# Review of a minibinder against a Scleractinia HIRAN domain-containing protein

The starting design is a 68-residue minibinder that lays two helices against a HIRAN domain-containing protein from Scleractinia, the stony corals. All structures and outcomes here are a structural model's predictions, plausible but untested by experiment.

Target sequence: MASPQIGRVESKEYYSWMRGHHAYKDIFKPVIGTTLTLQREPENAKDPHAVAIVEDTGRIVGHIPLALSRIVSSFLKRANHKATAEICGKRINRGSGLGLELPVIYKIYGERKYLNRLDELIHGSETAKRALREKDEGILIDGQKKRKSTKRDKDSLKKQKK

Starting binder sequence: PSPEQERRQREQLRATIARFERDLADLRSDVEKMLGAGFSVEDTVAAARVDAIFIRDSFRPGLANAAQ

A model of the two together, with the target as the first chain:
Amino acid sequence: MASPQIGRVESKEYYSWMRGHHAYKDIFKPVIGTTLTLQREPENAKDPHAVAIVEDTGRIVGHIPLALSRIVSSFLKRANHKATAEICGKRINRGSGLGLELPVIYKIYGERKYLNRLDELIHGSETAKRALREKDEGILIDGQKKRKSTKRDKDSLKKQKK
Amino acid sequence: PSPEQERRQREQLRATIARFERDLADLRSDVEKMLGAGFSVEDTVAAARVDAIFIRDSFRPGLANAAQ
Repeated sequence: MASPQIGRVESKEYYSWMRGHHAYKDIFKPVIGTTLTLQREPENAKDPHAVAIVEDTGRIVGHIPLALSRIVSSFLKRANHKATAEICGKRINRGSGLGLELPVIYKIYGERKYLNRLDELIHGSETAKRALREKDEGILIDGQKKRKSTKRDKDSLKKQKK
Repeated sequence: PSPEQERRQREQLRATIARFERDLADLRSDVEKMLGAGFSVEDTVAAARVDAIFIRDSFRPGLANAAQ
């Protein structure tokens, strides 16, 4: 058990998305509630600040959004810092040109001073903020759809049903 | 401050500087990798700034109150 490290370590949660190179292969079948590990890829020739999301086996199943990755990668350079991703829903296409995404919760662990700085950097960056999601965005709750971010009111929806 | 407290403080400072030097070497390596991969100078500086902020924050060790 790695519990002793948590005694001096705090955490913050961020609602966001997982993006993945596995969009070419449908080999990862996300199970809601599964917790995965974030791992820096400093030897990634395309981006030394890339942060992969990995299974217990070590297999990479996705990456965190680029704007968050540059901040989180730097945070994770400290040995006592770590992060996880919890899968919250099915893979969706938001129509943003970013391909398929999974709604996740990132839980970032570290010393309070650095967590506060991480939070400031994320919320001080427009691109990082756009990588965040609302808590219930893209998630089904007990078979009911939440009405969020619709451009149309109920009258437009009624017309569409005809 | 006692001689032992002062020795301990000097050791802490040396360890902090060594970590700072290692972190700066990492930052330089990451900058070189980004430029070699074709990132713009602007994007490279933005990433380096984030790294530098965390490095700077790590350089402020808490003062040990060795009061005894």

On the binder's first helix, K33 and M34 rest against target loop residue P48, while D30 meets target H49 and K77. On the second helix, binder D51 also pairs with K77, F54 sits among the target's helices, and D57 pairs with target R117. The reference is the best design so far, and each trial makes one swap in it.

1. D30Y, in the binder's first helix, comes out far behind in the prediction. The aspartate lies against target H49 and forms a salt bridge with target K77. With tyrosine the binder has no reliable placement, so its contacts cannot be read. The large ring may simply not fit here.

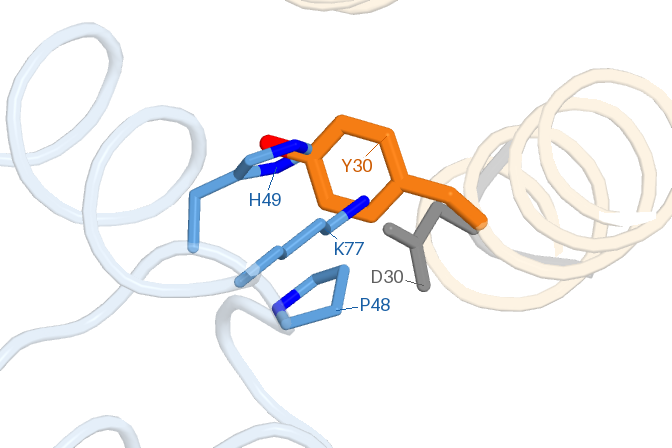
Binder swap D30Y, laid onto the earlier design's pose, with the old side chain gray, the new one orange and target P48, H49 and K77 blue. The close-ups each come from a single predicted structure, whose polar contacts are dashed; the text goes by what most predictions agree on, which may be fewer bonds.

2. D43E, in the binder's second helix, comes out ahead in the prediction and is carried forward. The aspartate only grazes target R70, and the longer glutamate holds no lasting contact with the target. The contacts do not explain the gain, though glutamate's greater preference for helices may contribute.

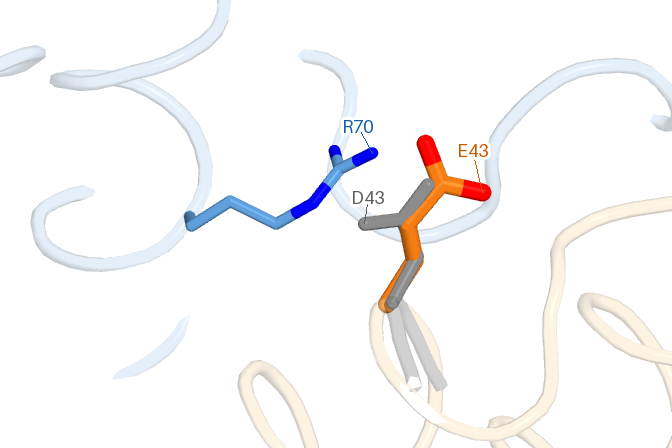
Binder swap D43E, shown with target R70.

3. With D51E, further along the second helix, the design moves ahead and becomes the new reference. The aspartate hydrogen-bonds to target H49 and S74 and pairs with target K77, whereas glutamate keeps only the salt bridge. Its extra reach, or its better fit to a helix, may outweigh the lost bonds.

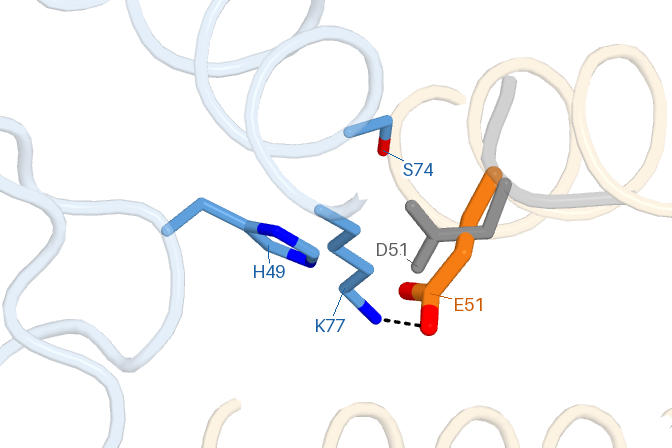
Binder swap D51E, with target H49, S74 and K77.

4. D30N finishes about level with the reference and is not kept. Asparagine, similar in size but uncharged, still rests on target P48 and H49. The salt bridge from this position to target K77 disappears, as does the one from binder E51. Together with the tyrosine result, this suggests that size matters more than charge at position 30.

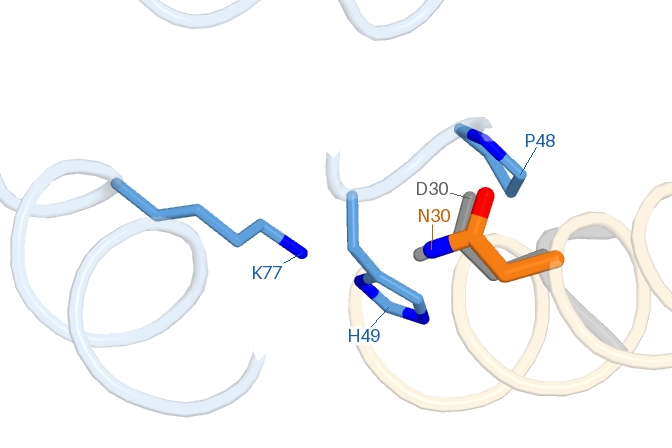
Target P48, H49 and K77 around binder swap D30N.

5. The prediction puts E51S far behind. Short, neutral serine replaces the glutamate that pairs with target K77, and the binder can no longer be placed with confidence. An acid probably suits this basic part of the target, although the bridge alone cannot explain the drop, since D30N loses it at no clear cost.

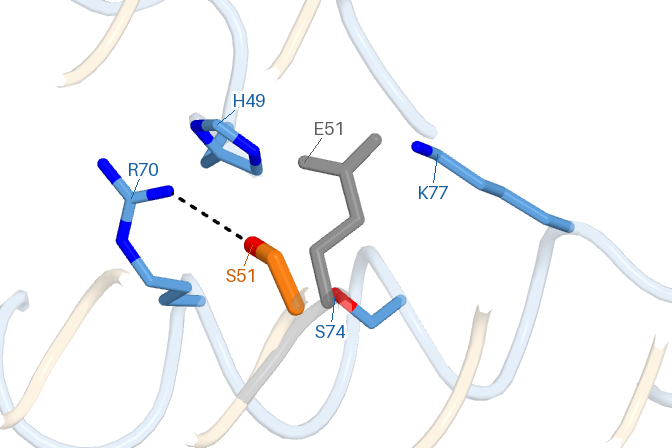
Binder swap E51S, with target H49, R70, S74 and K77.

6. A37F, late in the first helix, also comes out far behind. Alanine touches target K46, and phenylalanine extends that contact to target A45 and P48. Elsewhere, binder F54 loses target L118, and binder D57 loses its backbone hydrogen bond to target K113. Bulk against the loop may lever the second helix out of position.

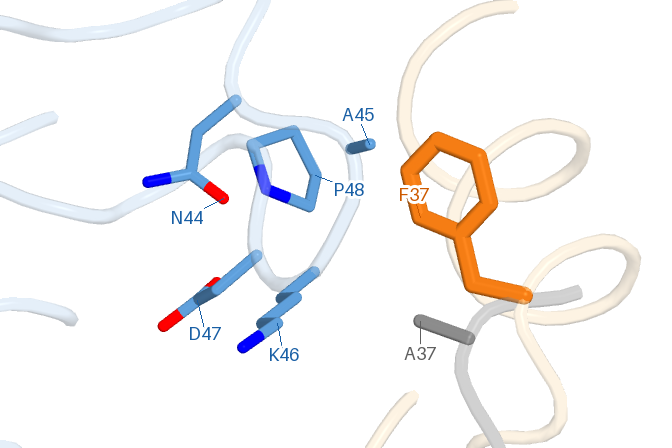
Binder swap A37F beside target N44, A45, K46, D47 and P48.

7. D57E, in the second helix, falls behind the reference. Glutamate retains the aspartate's salt bridge to target R117, packing against target Y114 and backbone hydrogen bond to target K113, and adds a backbone bond to Y114. These contacts leave the setback unexplained, but the lengthening that helps at binder positions 43 and 51 is evidently no general rule.

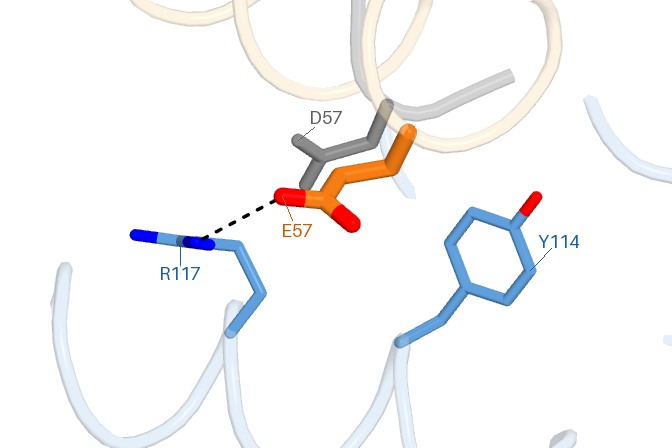
Binder swap D57E, with target Y114 and R117.

8. P61D, late in the second helix, comes out ahead in the prediction and joins the reference. Proline has no stable target partner, while aspartate forms a salt bridge with target K113 and a hydrogen bond with target Y114, despite the like charge of target E111 nearby. Binder S58 gains a hydrogen bond to target R78, and the backbone bond of binder D57 moves from K113 to Y114. This polar network plausibly explains the gain, and removing proline may also ease the helix.

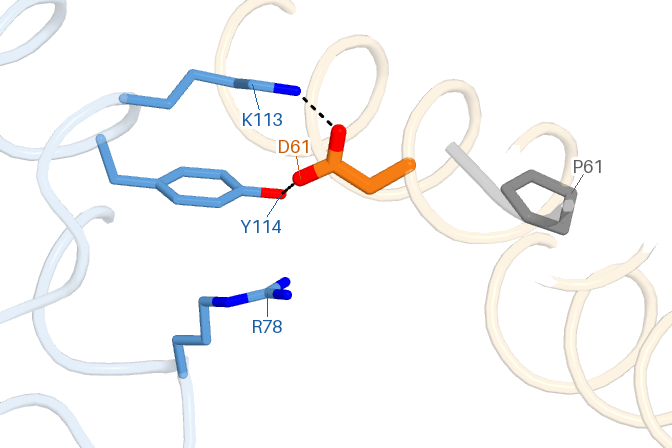
Binder swap P61D, the old binder laid onto the new pose, with target R78, K113 and Y114.

9. Reversing that charge with D61K leaves the design far behind. No dependable pose emerges once the aspartate that links to target K113 and Y114 is gone. Lysine could in principle pair with target E111, but repulsion from target K113 and R78 probably counts for more.

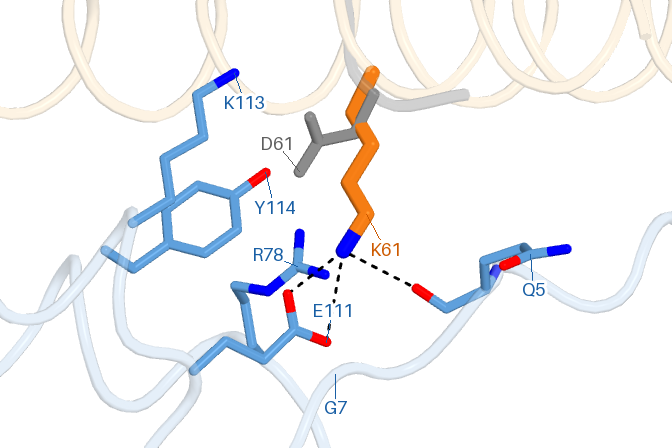
Binder swap D61K, with target residues including R78, E111, K113 and Y114.

10. S58V, in the second helix, comes out behind. Serine makes a hydrogen bond to target R78 and a backbone one to target Y114, while valine merely leans on Y114. The site seems to prefer a small polar group to a branched, greasy one with no hydroxyl to offer.

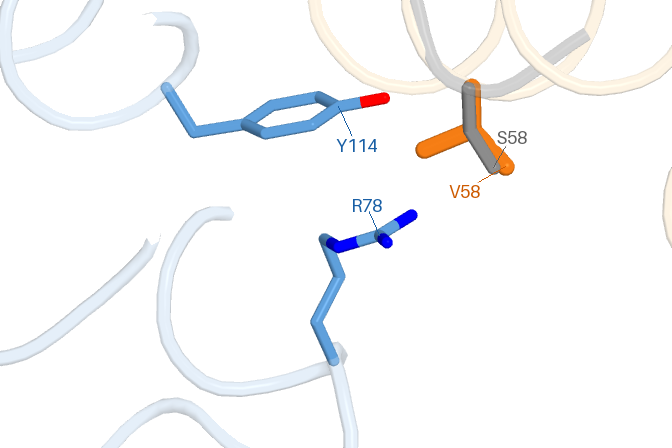
Target R78 and Y114 beside binder swap S58V.

11. D57T makes little difference to the prediction, so aspartate stays. Threonine trades the salt bridge with target R117 for a hydrogen bond and lies against target K113 and Y114, without the backbone bond to Y114. Binder V50 gains target L121, binder D30 loses target P48, and binder R56 no longer sits near the like charge of R117. These gains and losses may roughly cancel.

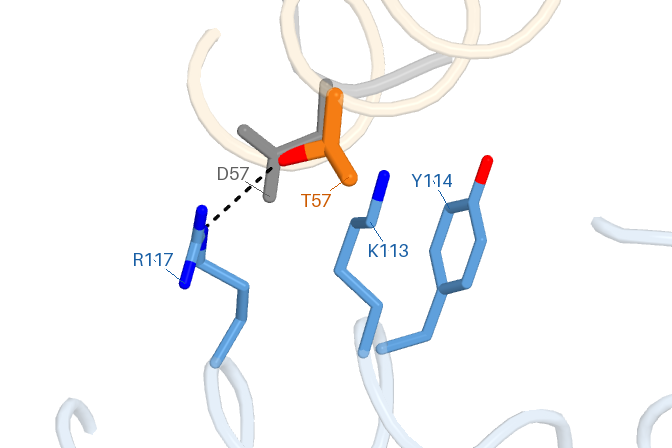
Binder swap D57T, with target K113, Y114 and R117.

12. F54M, in the second helix, ends up behind the reference. Phenylalanine nestles among target S74, F75, Y114, R117, L118 and L121. Methionine reaches only S74, F75 and L121, and binder D57 loses its backbone bond to Y114. The broad ring apparently spans the target's helices in a way that a slim, flexible chain cannot.

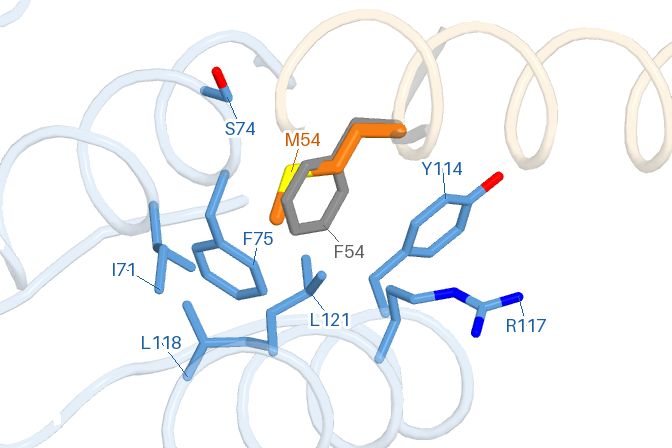
Binder swap F54M among target I71, S74, F75, Y114, R117, L118 and L121.

13. D30N, now in a reference carrying P61D, again comes out about even and is set aside. Packing against target P48 and H49 survives, while binder positions 30 and 51 both lose their bridges to target K77. This time binder D23 and D26 pair with the lysine, which suggests that other acids can stand in.

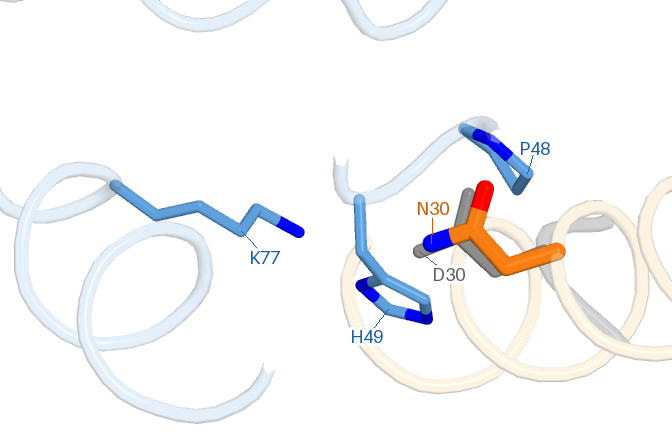
Binder swap D30N, shown with target P48, H49 and K77.

14. F39M, in the loop between the binder's helices, runs level with the reference and is not adopted. Phenylalanine rests on target D47, whereas methionine just brushes target R70. Target H49 gains a hydrogen bond from binder E51 and loses its packing with binder D30. The ring at this position appears dispensable.

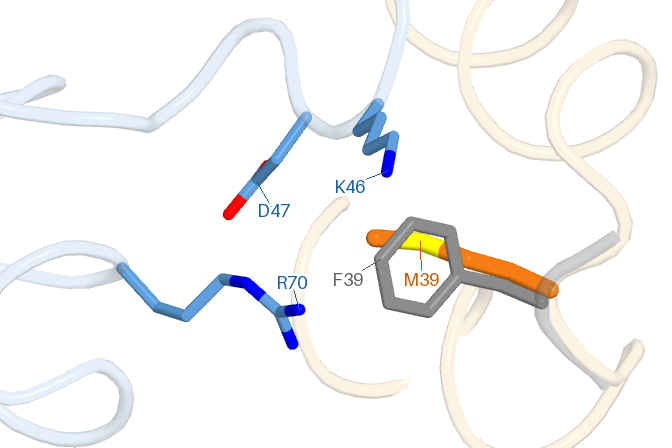
Binder swap F39M, with target K46, D47 and R70.

15. E51R lands far behind in the prediction. A positive side chain replaces the glutamate paired with target K77, and the binder's placement becomes uncertain. Repulsion from the lysine is plausible, but neutral serine also falls far behind, so losing the acid may be enough.

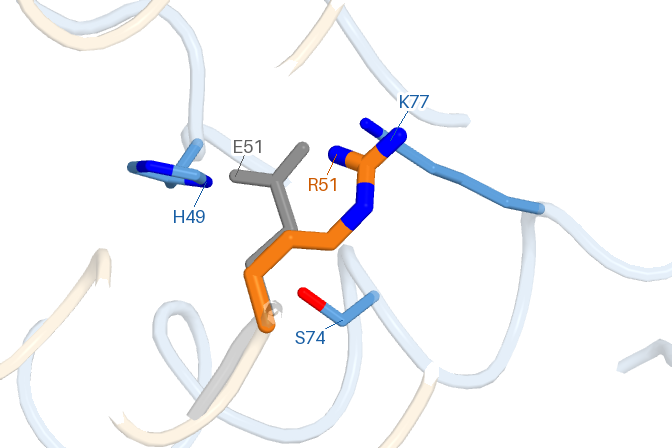
Binder swap E51R, laid onto the earlier design's pose, with target H49, S74 and K77.

16. V50E, in the second helix, comes out neither ahead nor behind, and valine stays. Valine makes a hydrophobic contact with target I71, while glutamate lies against target R78 in a different binding pose. The tie therefore does not show that a charge is tolerated beside I71.

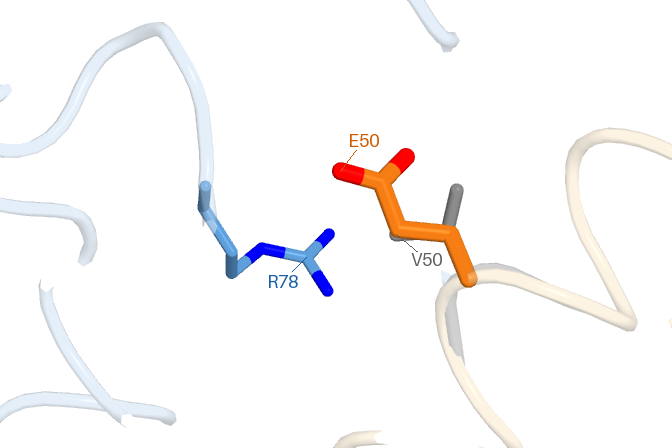
Binder swap V50E, the old binder laid onto the new pose, with target R78.

17. I53N, also in the second helix, drops behind the reference. Both side chains sit against target R117, so the contacts offer no clear cause. Isoleucine may cover the arginine's hydrocarbon stem better, and asparagine is generally less at home in a helix.

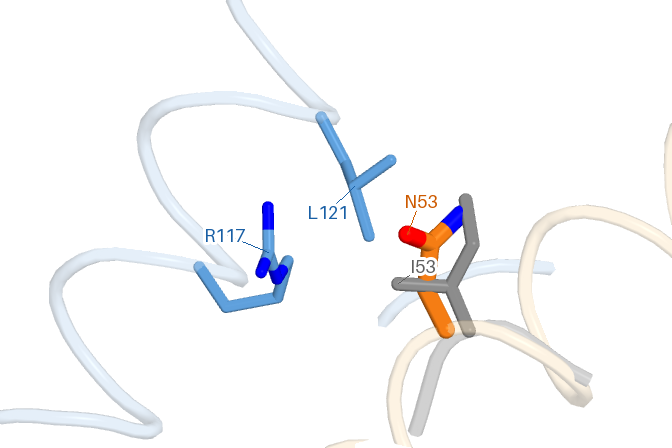
Binder swap I53N, with target R117 and L121.

The best design overall carries D43E, D51E and P61D. It comes out far ahead of the start in the prediction, with a confidently modelled interface.

Final binder sequence: PSPEQERRQREQLRATIARFERDLADLRSDVEKMLGAGFSVEETVAAARVEAIFIRDSFRDGLANAAQ

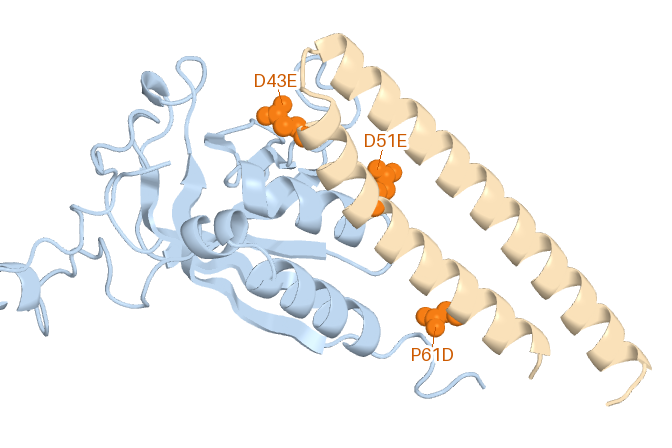
The final complex, with the target pale blue, the binder pale orange and the side chains that differ from the start as orange spheres.

Against this target, the predictions favor a hydrophobic center flanked by acidic and small polar side chains, mostly on the binder's second helix. The center is binder F54, whose ring spans the target's helices, with nonpolar I53 beside it against target R117. On one side, binder position 51 does best with an acid facing target K77, preferably glutamate. On the other, binder S58 and D61 supply a hydroxyl for target R78 and a carboxylate for target K113 and Y114. Binder position 57 accepts a short polar residue, aspartate or threonine, and position 43 prefers glutamate to aspartate despite having no steady partner.

On the first helix, the predictions favor compact residues against the target's loop: aspartate or asparagine at binder position 30 and alanine at 37. They disfavor aromatic bulk at either site, serine or arginine at 51, and lysine at 61, and less severely asparagine at 53, methionine at 54, glutamate at 57 and valine at 58. Added contacts alone are a poor guide, since a larger side chain can touch more of the target and still leave the design behind.